Scientist: The target is the exodeoxyribonuclease 7 small subunit from Lentisphaerota: MAEKEMSFEKALERLEAIVNTMENKKLPLDDMIKNYEEGKKLTDFCSKKLTDFEKKIEILVKETDKGPVWSEFKNN

The starting antibody Fv, numbered sequentially along each chain, is: VH: EVQLQESGAELMKPGASVKISCKATGYDFTGYFIEWIKQRPGHSLEWIGEINPKSGKTYYNEKVKGKVTFTADASSNTAYMQLSSLTSEDSAVYYCARSQIRLAYWGQGTTLTVSS VL: DIELTQSPATLSVTPGDSVSLSCRASQSVDEFLHWYQQKSHESPRLLIKYADLLDSGIPSRFSGSGSGTDFTLSINSVETEDFGVYFCQQTYSDSWTFGGGTKLDIK

This is the structural model for those sequences.
Amino acid sequence: MAEKEMSFEKALERLEAIVNTMENKKLPLDDMIKNYEEGKKLTDFCSKKLTDFEKKIEILVKETDKGPVWSEFKNN
Amino acid sequence: EVQLQESGAELMKPGASVKISCKATGYDFTGYFIEWIKQRPGHSLEWIGEINPKSGKTYYNEKVKGKVTFTADASSNTAYMQLSSLTSEDSAVYYCARSQIRLAYWGQGTTLTVSS
Amino acid sequence: DIELTQSPATLSVTPGDSVSLSCRASQSVDEFLHWYQQKSHESPRLLIKYADLLDSGIPSRFSGSGSGTDFTLSINSVETEDFGVYFCQQTYSDSWTFGGGTKLDIK
């Protein structure tokens, strides 16, 4: 059984912490660079999860003969 | 400079409870998570869990649910780990570490000895 | 949990030798694999983050490689200060795990 990757909720919580730290403080340069590195890794991770989600939705839409069920969802 | 200072070594009896502290200096305490790591002699490092000091939100390794409780006090820049119902299996060095994901800053470790 | 298997358990070398330490994950962890050094009676020290990035202040004789399931920490020309135990850690899942460690000893 494969272990699930980091949850989207946990990744966003960490991104929020990174952003708040970088916005509200005069960080030493090393800490700014470290937070940026971490933020980039988490942003790439989240983007990959969203892309995978979009692919799954796209497959479901193509497999449905009922028309644009998901386009109605997206327009809300 | 970033420093995490843990409380001193503890000698405890089985069945007791203990609270280990981790005082942070040199950075915005609420901007980072505090991770807790256990290291038993002859065993590897074991991640116990974490706390978000800003929200108080906690996450525990499934293996230690019911054994540990994390708290944080932003006014004193201190995180705490309480261990309950101590057994000899709880004898270990306990580290706190600052993270967003990677663990670049570690406390010096707190040695806990549980013996009858 | 994602199991990390480190090999060898112990590696005995002479200063100046070059070495490679292995960490194998039970499933892909992408690049979310980090390396730590722990000397006797000290806290772990972060060396390599995200498989191949040196942490600031770490000597360039250390390098990391790999992705997915197979990772390597390399030390080019081991120095006496490098002896200790090396751990890998994954942060790919919500439940973080460490490898069992590789002890680097003086031959």
């Amino acid at each position: 059984m494969a272990e699930k990757e980091m949850s989207f909720e946990k990744a966003l919580e960490r991104l929020e912490a990174i952003v708040n730290t970088m916005e509200n403080k005069k960080l030493p340069l090393d800490d700014m660079i470290k937070n940026y590195e971490e933020g980039k890794k988490l942003t790439d991770f989240c983007s990959k999860k969203l892309t995978d989600f979009e692919k799954k939705i796209e497959i479901l839409v193509k497999e449905t003969d009922k028309g644009p069920v998901w386009s109605e969802f997206k327009n809300n | 400079e970033v420093q995490l200072q843990e409380s001193g070594a503890e000698l405890m009896k089985p069945g007791a409870s203990v609270k280990i502290s981790c005082k942070a200096t040199g950075y915005d305490f609420t901007g980072y998570f505090i991770e807790w790591i256990k290291q038993r002699p002859g065993h590897s490092l074991e991640w116990i869990g974490e706390i978000n000091p800003k929200s108080g939100k906690t996450y525990y390794n499934e293996k230690v649910k019911g054994k540990v409780t994390f708290t944080a006090d932003a006014s004193s820049n201190t995180a705490y780990m309480q261990l309950s119902s101590l057994t000899s299996e709880d004898s270990a060095v306990y580290y706190c570490a600052r993270s967003q994901i990677r663990l670049a800053y570690w406390g010096q470790g707190t040695t806990l000895t549980v013996s009858s | 949990d994602i199991e990390l298997t480190q090999s060898p358990a112990t590696l005995s070398v002479t200063p100046g030798d070059s070495v490679s330490l292995s960490c194998r994950a039970s499933q892909s962890v992408d690049e979310f694999l980090h390396w730590y050094q722990q000397k006797s009676h000290e806290s772990p020290r972060l060396l390599i983050k995200y498989a191949d990035l040196l942490d600031s202040g770490i000597p360039s004789r250390f390098s990391g490689s790999g992705s997915g399931t197979d990772f390597t920490l390399s030390i080019n020309s081991v120095e006496t200060e490098d002896f200790g135990v090396y751990f890998c850690q994954q942060t790919y899942s919500d439940s973080w795990t460490f490898g069992g460690g590789t002890k680097l000893d003086i031959k």

Colleague: All structures and binding effects here are computed, not measured.

Scientist: The first trial is heavy-chain A104D. Is predicted binding stronger or weaker?

Colleague: Stronger, so this becomes the baseline. The alanine in CDR-H3 has no lasting contact, whereas aspartate forms a salt bridge with target K34. That pairing apparently outweighs two new like-charge approaches: the aspartate near target D31, and heavy-chain R98 near target K34.

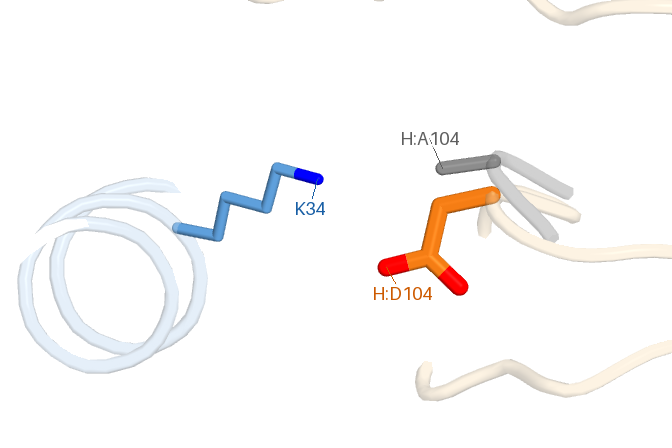
Heavy-chain A104D by target K34, with the old side chain gray, the new one orange and target residues blue. In every panel, a dashed line is a polar contact in that particular model; a bond that most other predictions lack is treated as absent in the text.

Scientist: Do heavy-chain S99W and light-chain D30I and D94L together reduce the hold on the target?

Colleague: Yes, the predicted hold is greatly reduced, and the baseline stays. Heavy-chain S99 only grazes target R14, but light-chain D30 pairs with target K48, and light-chain D94 hydrogen-bonds to target S7 and K10. The variant cannot be placed reliably, so I can't say whether the bulky tryptophan or the lost aspartates matter more.

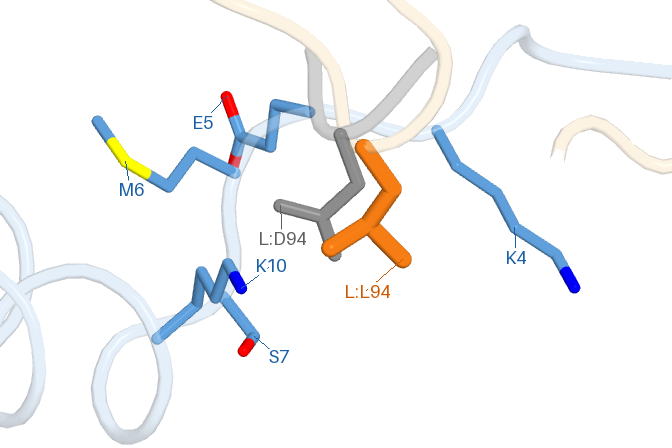
Light-chain D94L, with target K4, E5, M6, S7 and K10.

Scientist: Predict how heavy-chain D28F and E50L affect target engagement.

Colleague: Probably much weaker engagement, so both are dropped. In CDR-H1, phenylalanine rests against target N20, T21 and N24, where aspartate hardly reached. In CDR-H2, however, leucine gives up the glutamate's salt bridges to target K10 and R14. Leaving those positive charges without that partner is the likelier cost, though the mutations aren't separated.

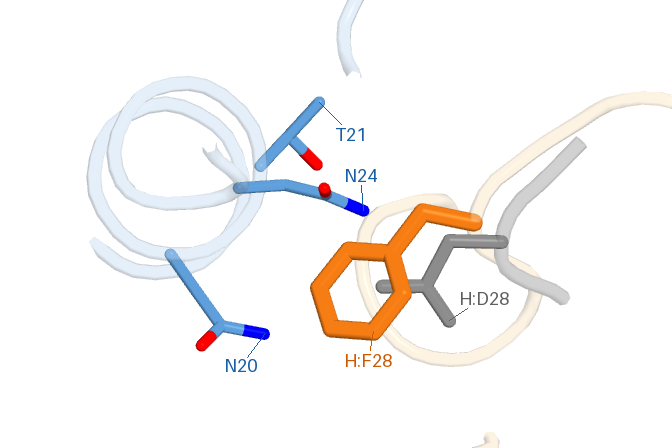
Heavy-chain D28F, with target N20, T21 and N24.

Scientist: Is binding lost with light-chain E31H and Y92R?

Colleague: Yes, predicted binding declines, and neither is kept. Histidine in CDR-L1 loses the glutamate's packing and salt bridge with target K41. Arginine in CDR-L3 trades the tyrosine's hydrogen bond to target E5 for a salt bridge and touches target F45. The new charge pair may not make up for the old one.

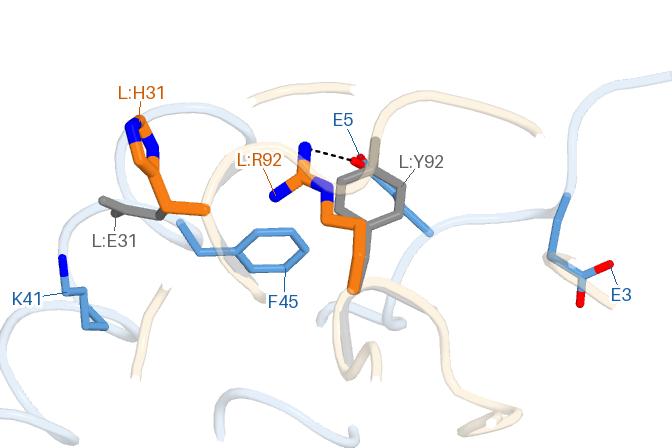
Light-chain Y92R and E31H, with target E3, E5, K41 and F45.

Scientist: How does binding shift, if at all, with heavy-chain I101L and R102L?

Colleague: It shifts upward in the prediction, and both join the baseline. Like isoleucine, heavy-chain L101 lies against target L42 and bonds through its backbone to target E38. Heavy-chain L102 replaces the arginine's salt bridge to that glutamate with a backbone hydrogen bond, while still packing on it. Light-chain Y50 loses its contacts there, and heavy-chain R98 no longer crowds target K34. This spot may suit backbone bonding and nonpolar bulk better than an added charge.

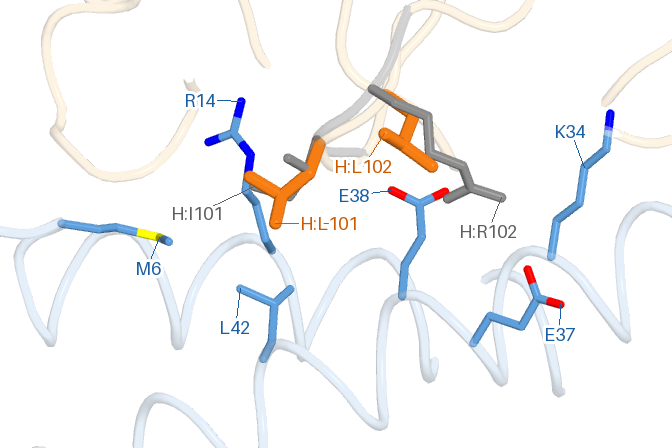
Heavy-chain I101L and R102L, with target residues including K34, E38 and L42.

Scientist: Stronger or weaker with heavy-chain G31T and R98K?

Colleague: Weaker, by the prediction, so the baseline stands. Threonine keeps the glycine's backbone bond to target T21 and adds a hydrogen bond and packing nearby. But the shorter lysine loses the arginine's salt bridge to target D31, and light-chain D30 parts from target K48. Those losses plausibly outweigh the gains.

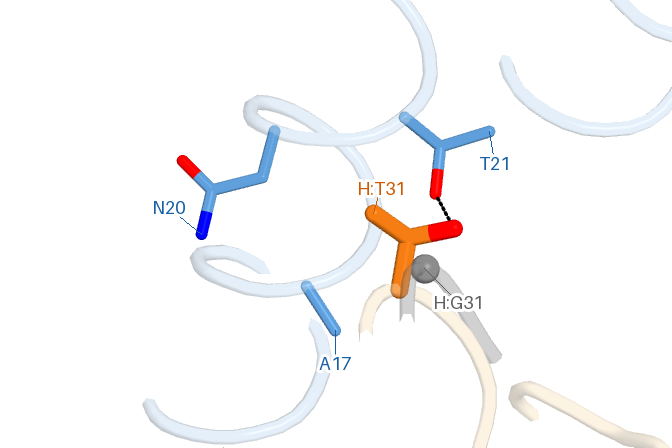
Heavy-chain G31T, with target A17, N20 and T21.

Scientist: Do heavy-chain L101S and L102G, with light-chain D94T, loosen the hold?

Colleague: Yes, a looser hold is predicted, and none is carried forward. Serine finds hydrogen bonds to the target backbone but leaves target L42, and glycine makes no stable contact. Threonine merely brushes the segment that aspartate bonded to. Heavy-chain Q100 and light-chain W96 also lose contacts with target R14, so the cost may be spread across both CDR3 loops.

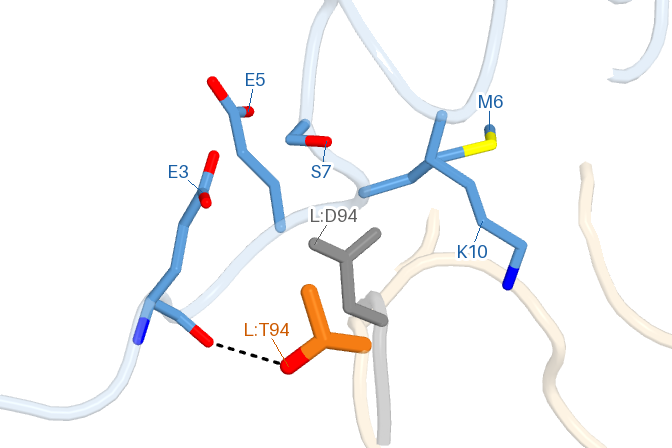
Light-chain D94T, with target E3, E5, M6, S7 and K10.

Scientist: What is the expected consequence of heavy-chain S99D for engagement?

Colleague: Probably far weaker engagement, so serine stays. Aspartate gains a salt bridge with target R14, which serine scarcely touches, but it also sits near the negative target E38. Heavy-chain Q100 loses its contacts with target R14 and I18, and heavy-chain Y32 its bond to target N35. The extra charge seems to disrupt more than it adds.

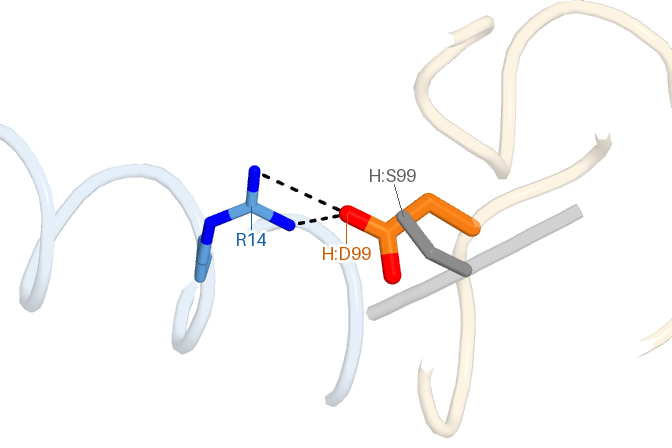
Heavy-chain S99D, with target R14.

Scientist: Does binding decline with heavy-chain F33P and Y105L?

Colleague: Yes, sharply in the model, and both are set aside. The phenylalanine in CDR-H1 lies across target E13 and R14, while the tyrosine in CDR-H3 only skims target K34. Neither replacement holds a contact. The pose moves, and heavy-chain G31 and Y32 let go of target T21. I suspect the missing ring at position 33, or proline's constraint on the loop, but neither mutation is tested alone.

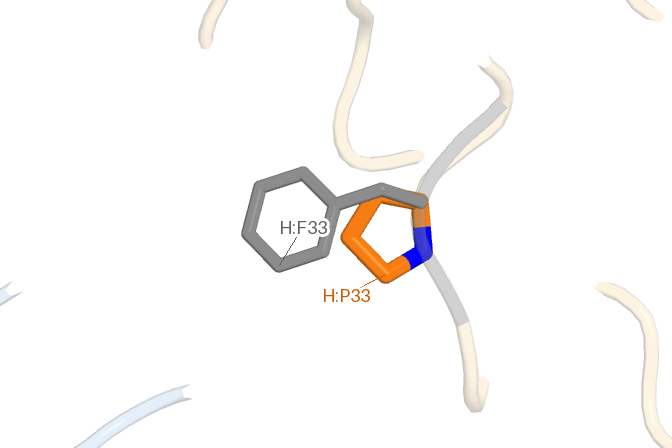
Heavy-chain F33P, with the old binder laid onto the new pose and no target residue near enough to draw.

Scientist: Which way, if any, does binding move with heavy-chain T30V and G31R plus light-chain Y50F?

Colleague: Upward, as computed, and all three enter the baseline. Heavy-chain position 30 makes no persistent contact either way. Arginine retains the backbone bond to target T21, adds one to the backbone of target N20, and packs along target T21 and N24. Phenylalanine in CDR-L2 covers target E38 as well as K41. Heavy-chain Q100 gains contacts with target A17 and T21, though light-chain D55 loses a salt bridge to target K34. This trial alone can't divide the credit.

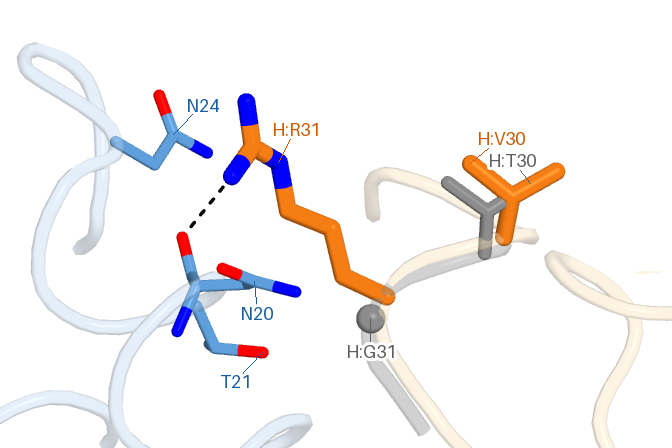
Heavy-chain G31R and T30V, with target N20, T21 and N24.

Scientist: Take heavy-chain Q100N and L102G with light-chain E31D. Stronger or weaker?

Colleague: Much weaker in the prediction, so the baseline is unchanged. Glutamine bonds to target R14, A17, T21 and N35 and packs on target I18. Asparagine, one carbon shorter, keeps only target N35 from that set and turns toward target E38. Glycine gives up the leucine's contacts with that glutamate. The light-chain aspartate still pairs with target K41, which points toward the CDR-H3 mutations.

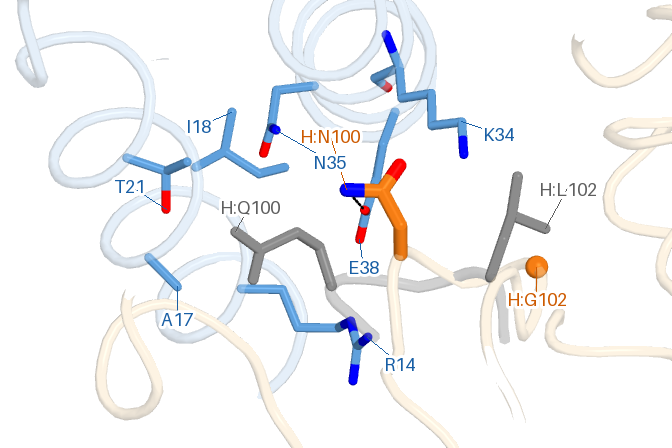
Heavy-chain Q100N and L102G, with target R14, A17, I18, T21, K34, N35 and E38.

Scientist: Is the hold reduced by heavy-chain R31N and light-chain D94T?

Colleague: Yes, the modelled hold weakens, and neither is adopted. Asparagine stays by target N20 and T21, but loses the arginine's bond to the target N20 backbone and its reach to target N24. Threonine exchanges the aspartate's contacts with target M6, S7 and K10 for a backbone bond to target K4. Either could be responsible.

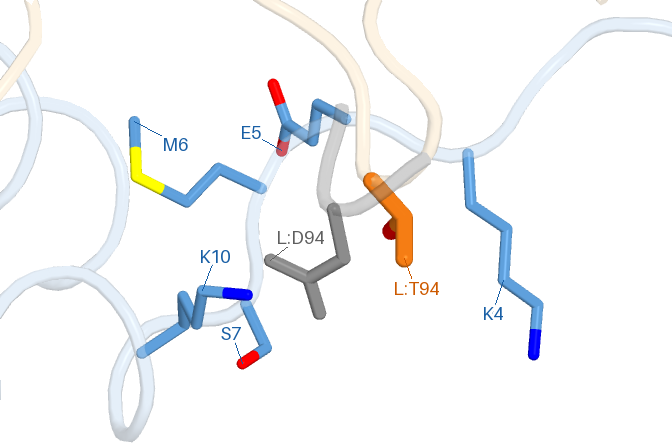
Light-chain D94T, with target K4, E5, M6, S7 and K10.

Scientist: What do you predict for engagement with heavy-chain N52S?

Colleague: Probably little change, and the baseline keeps asparagine. The shorter serine in CDR-H2 loses the hydrogen bond to target E13. That bond seems dispensable, perhaps because heavy-chain Y59 also bonds to this glutamate.

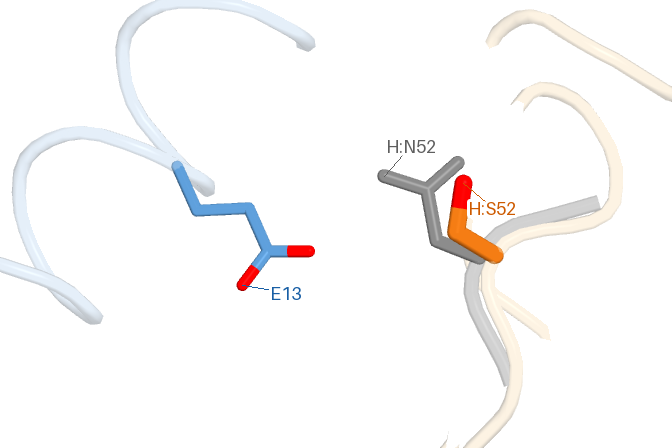
Heavy-chain N52S, with target E13.

Scientist: Is any binding lost on reverting with light-chain F50Y?

Colleague: Yes, computed binding falls, so phenylalanine remains. Both rings pack against target E38 and K41, so the contacts don't explain the difference. The hydroxyl may be costly to bury there. This single reversal does suggest that light-chain Y50F contributes to the earlier gain.

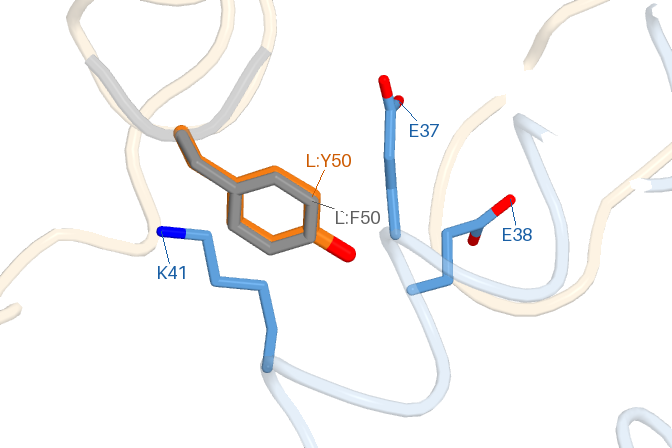
Light-chain F50Y, with target E37, E38 and K41.

Scientist: How does binding shift with heavy-chain R31N and light-chain D94T and W96F?

Colleague: It shifts downward in the model, and the baseline holds. Asparagine again falls short of target N24. Threonine now contacts target K10 but lacks the aspartate's bonds to target S7. The smaller phenylalanine only grazes target R14, on which tryptophan packs. Since the first two mutations already lower predicted binding together, the ring's own effect is unclear.

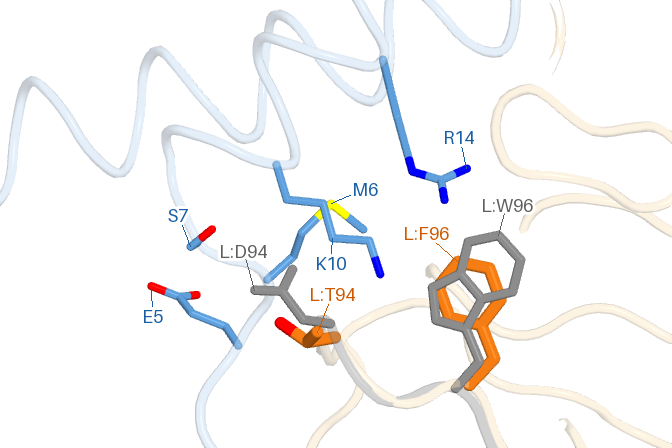
Light-chain D94T and W96F, with target E5, M6, S7, K10 and R14.

Scientist: Does light-chain Y92N make binding stronger or weaker?

Colleague: Neither; it is predicted to be about equal, and tyrosine stays. Asparagine loses the packing and hydrogen bond with target E5, but the backbone-to-backbone bond with target M6 survives. The main chain may matter more than the side chain here.

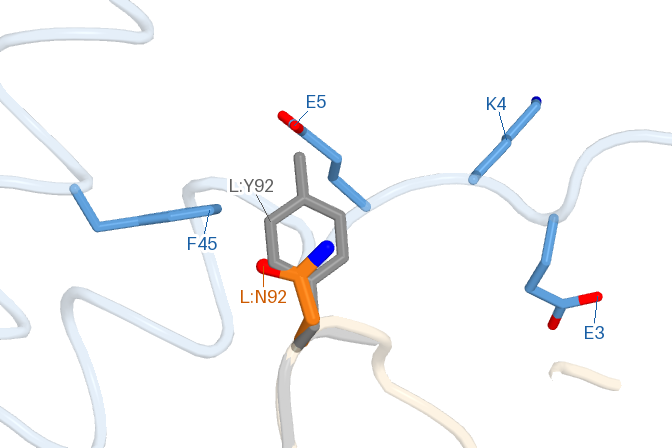
Light-chain Y92N, with target E3, K4, E5 and F45.

Scientist: Does light-chain D94T by itself reduce the hold?

Colleague: Yes, the predicted hold is reduced, so aspartate is retained. It bonds to both the side chain and backbone of target S7 and packs on target M6 and K10. Threonine manages only a backbone bond to target K4. A carboxylate probably suits this spot at the start of a helix, and its loss could help explain the earlier combinations containing this mutation.

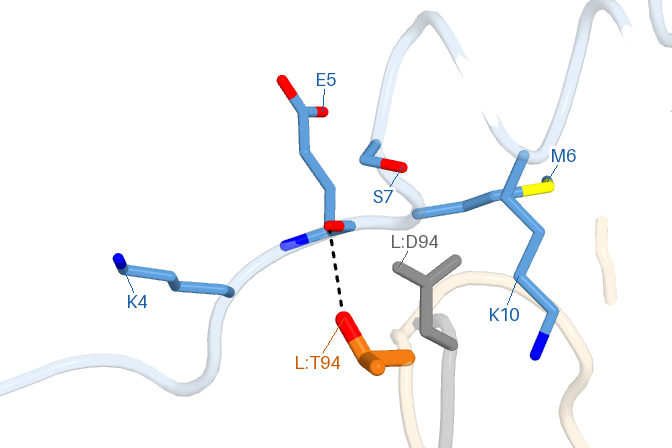
Light-chain D94T, with target K4, E5, M6, S7 and K10.

Scientist: Predict the effect on engagement of heavy-chain Q100F with light-chain Q27E.

Colleague: Probably weaker engagement, and neither is kept. Phenylalanine preserves the backbone bond to target R14 and the packing on target A17 and I18, but cannot make the glutamine's side-chain hydrogen bonds. Heavy-chain Y32 loses its bond to target N35, and heavy-chain E50 its salt bridge to target K10. The light-chain glutamate adds contacts with target A2 and E3, so the broken polar network is the likelier cause.

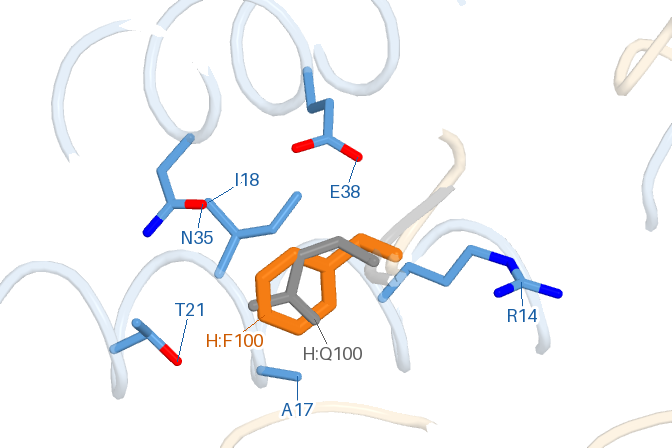
Heavy-chain Q100F, with target R14, A17, I18, T21, N35 and E38.

Scientist: Which design is best overall?

Colleague: The one with heavy-chain T30V, G31R, I101L, R102L and A104D, plus light-chain Y50F. It is predicted to bind far better than the start, with a confidently modelled interface: VH: EVQLQESGAELMKPGASVKISCKATGYDFVRYFIEWIKQRPGHSLEWIGEINPKSGKTYYNEKVKGKVTFTADASSNTAYMQLSSLTSEDSAVYYCARSQLLLDYWGQGTTLTVSS VL: DIELTQSPATLSVTPGDSVSLSCRASQSVDEFLHWYQQKSHESPRLLIKFADLLDSGIPSRFSGSGSGTDFTLSINSVETEDFGVYFCQQTYSDSWTFGGGTKLDIK

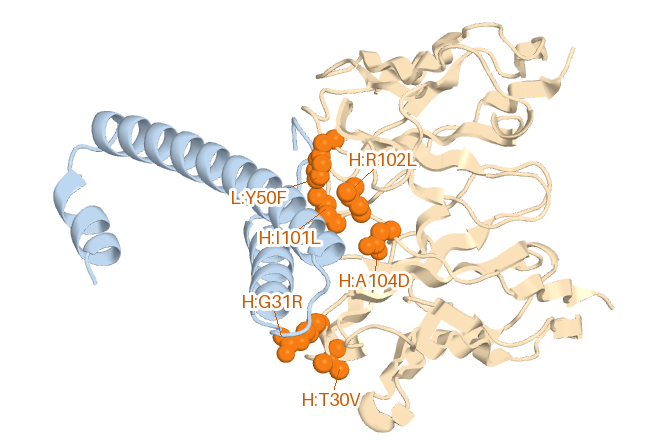
The whole final complex, with the target pale blue, the binder pale orange and side chains that differ from the start as orange spheres.

Scientist: What does this target want from a binder?

Colleague: The predictions favor acidic partners for its positive residues: heavy-chain E35 and E50 at target R14, heavy-chain D104 at target K34, and light-chain E31 and D30 at target K41 and K48. Aromatic heavy-chain F33 and light-chain W96 also pack on target R14.

Around target T21, they favor long hydrogen-bonding side chains, heavy-chain R31 and Q100, and at target S7, light-chain D94. Near target E38 and L42, they favor nonpolar side chains: heavy-chain L101 and L102, whose backbones supply the hydrogen bonds, and light-chain F50. Heavy-chain positions 52 and 92 in the light chain each tolerate a smaller polar residue.

On single-mutation evidence, avoid aspartate at heavy-chain 99, tyrosine at light-chain 50 and threonine at light-chain 94. Less certainly, the predictions disfavor stripping heavy-chain E50 of its charge, replacing heavy-chain F33 or Q100, or shrinking the CDR-H3 leucines.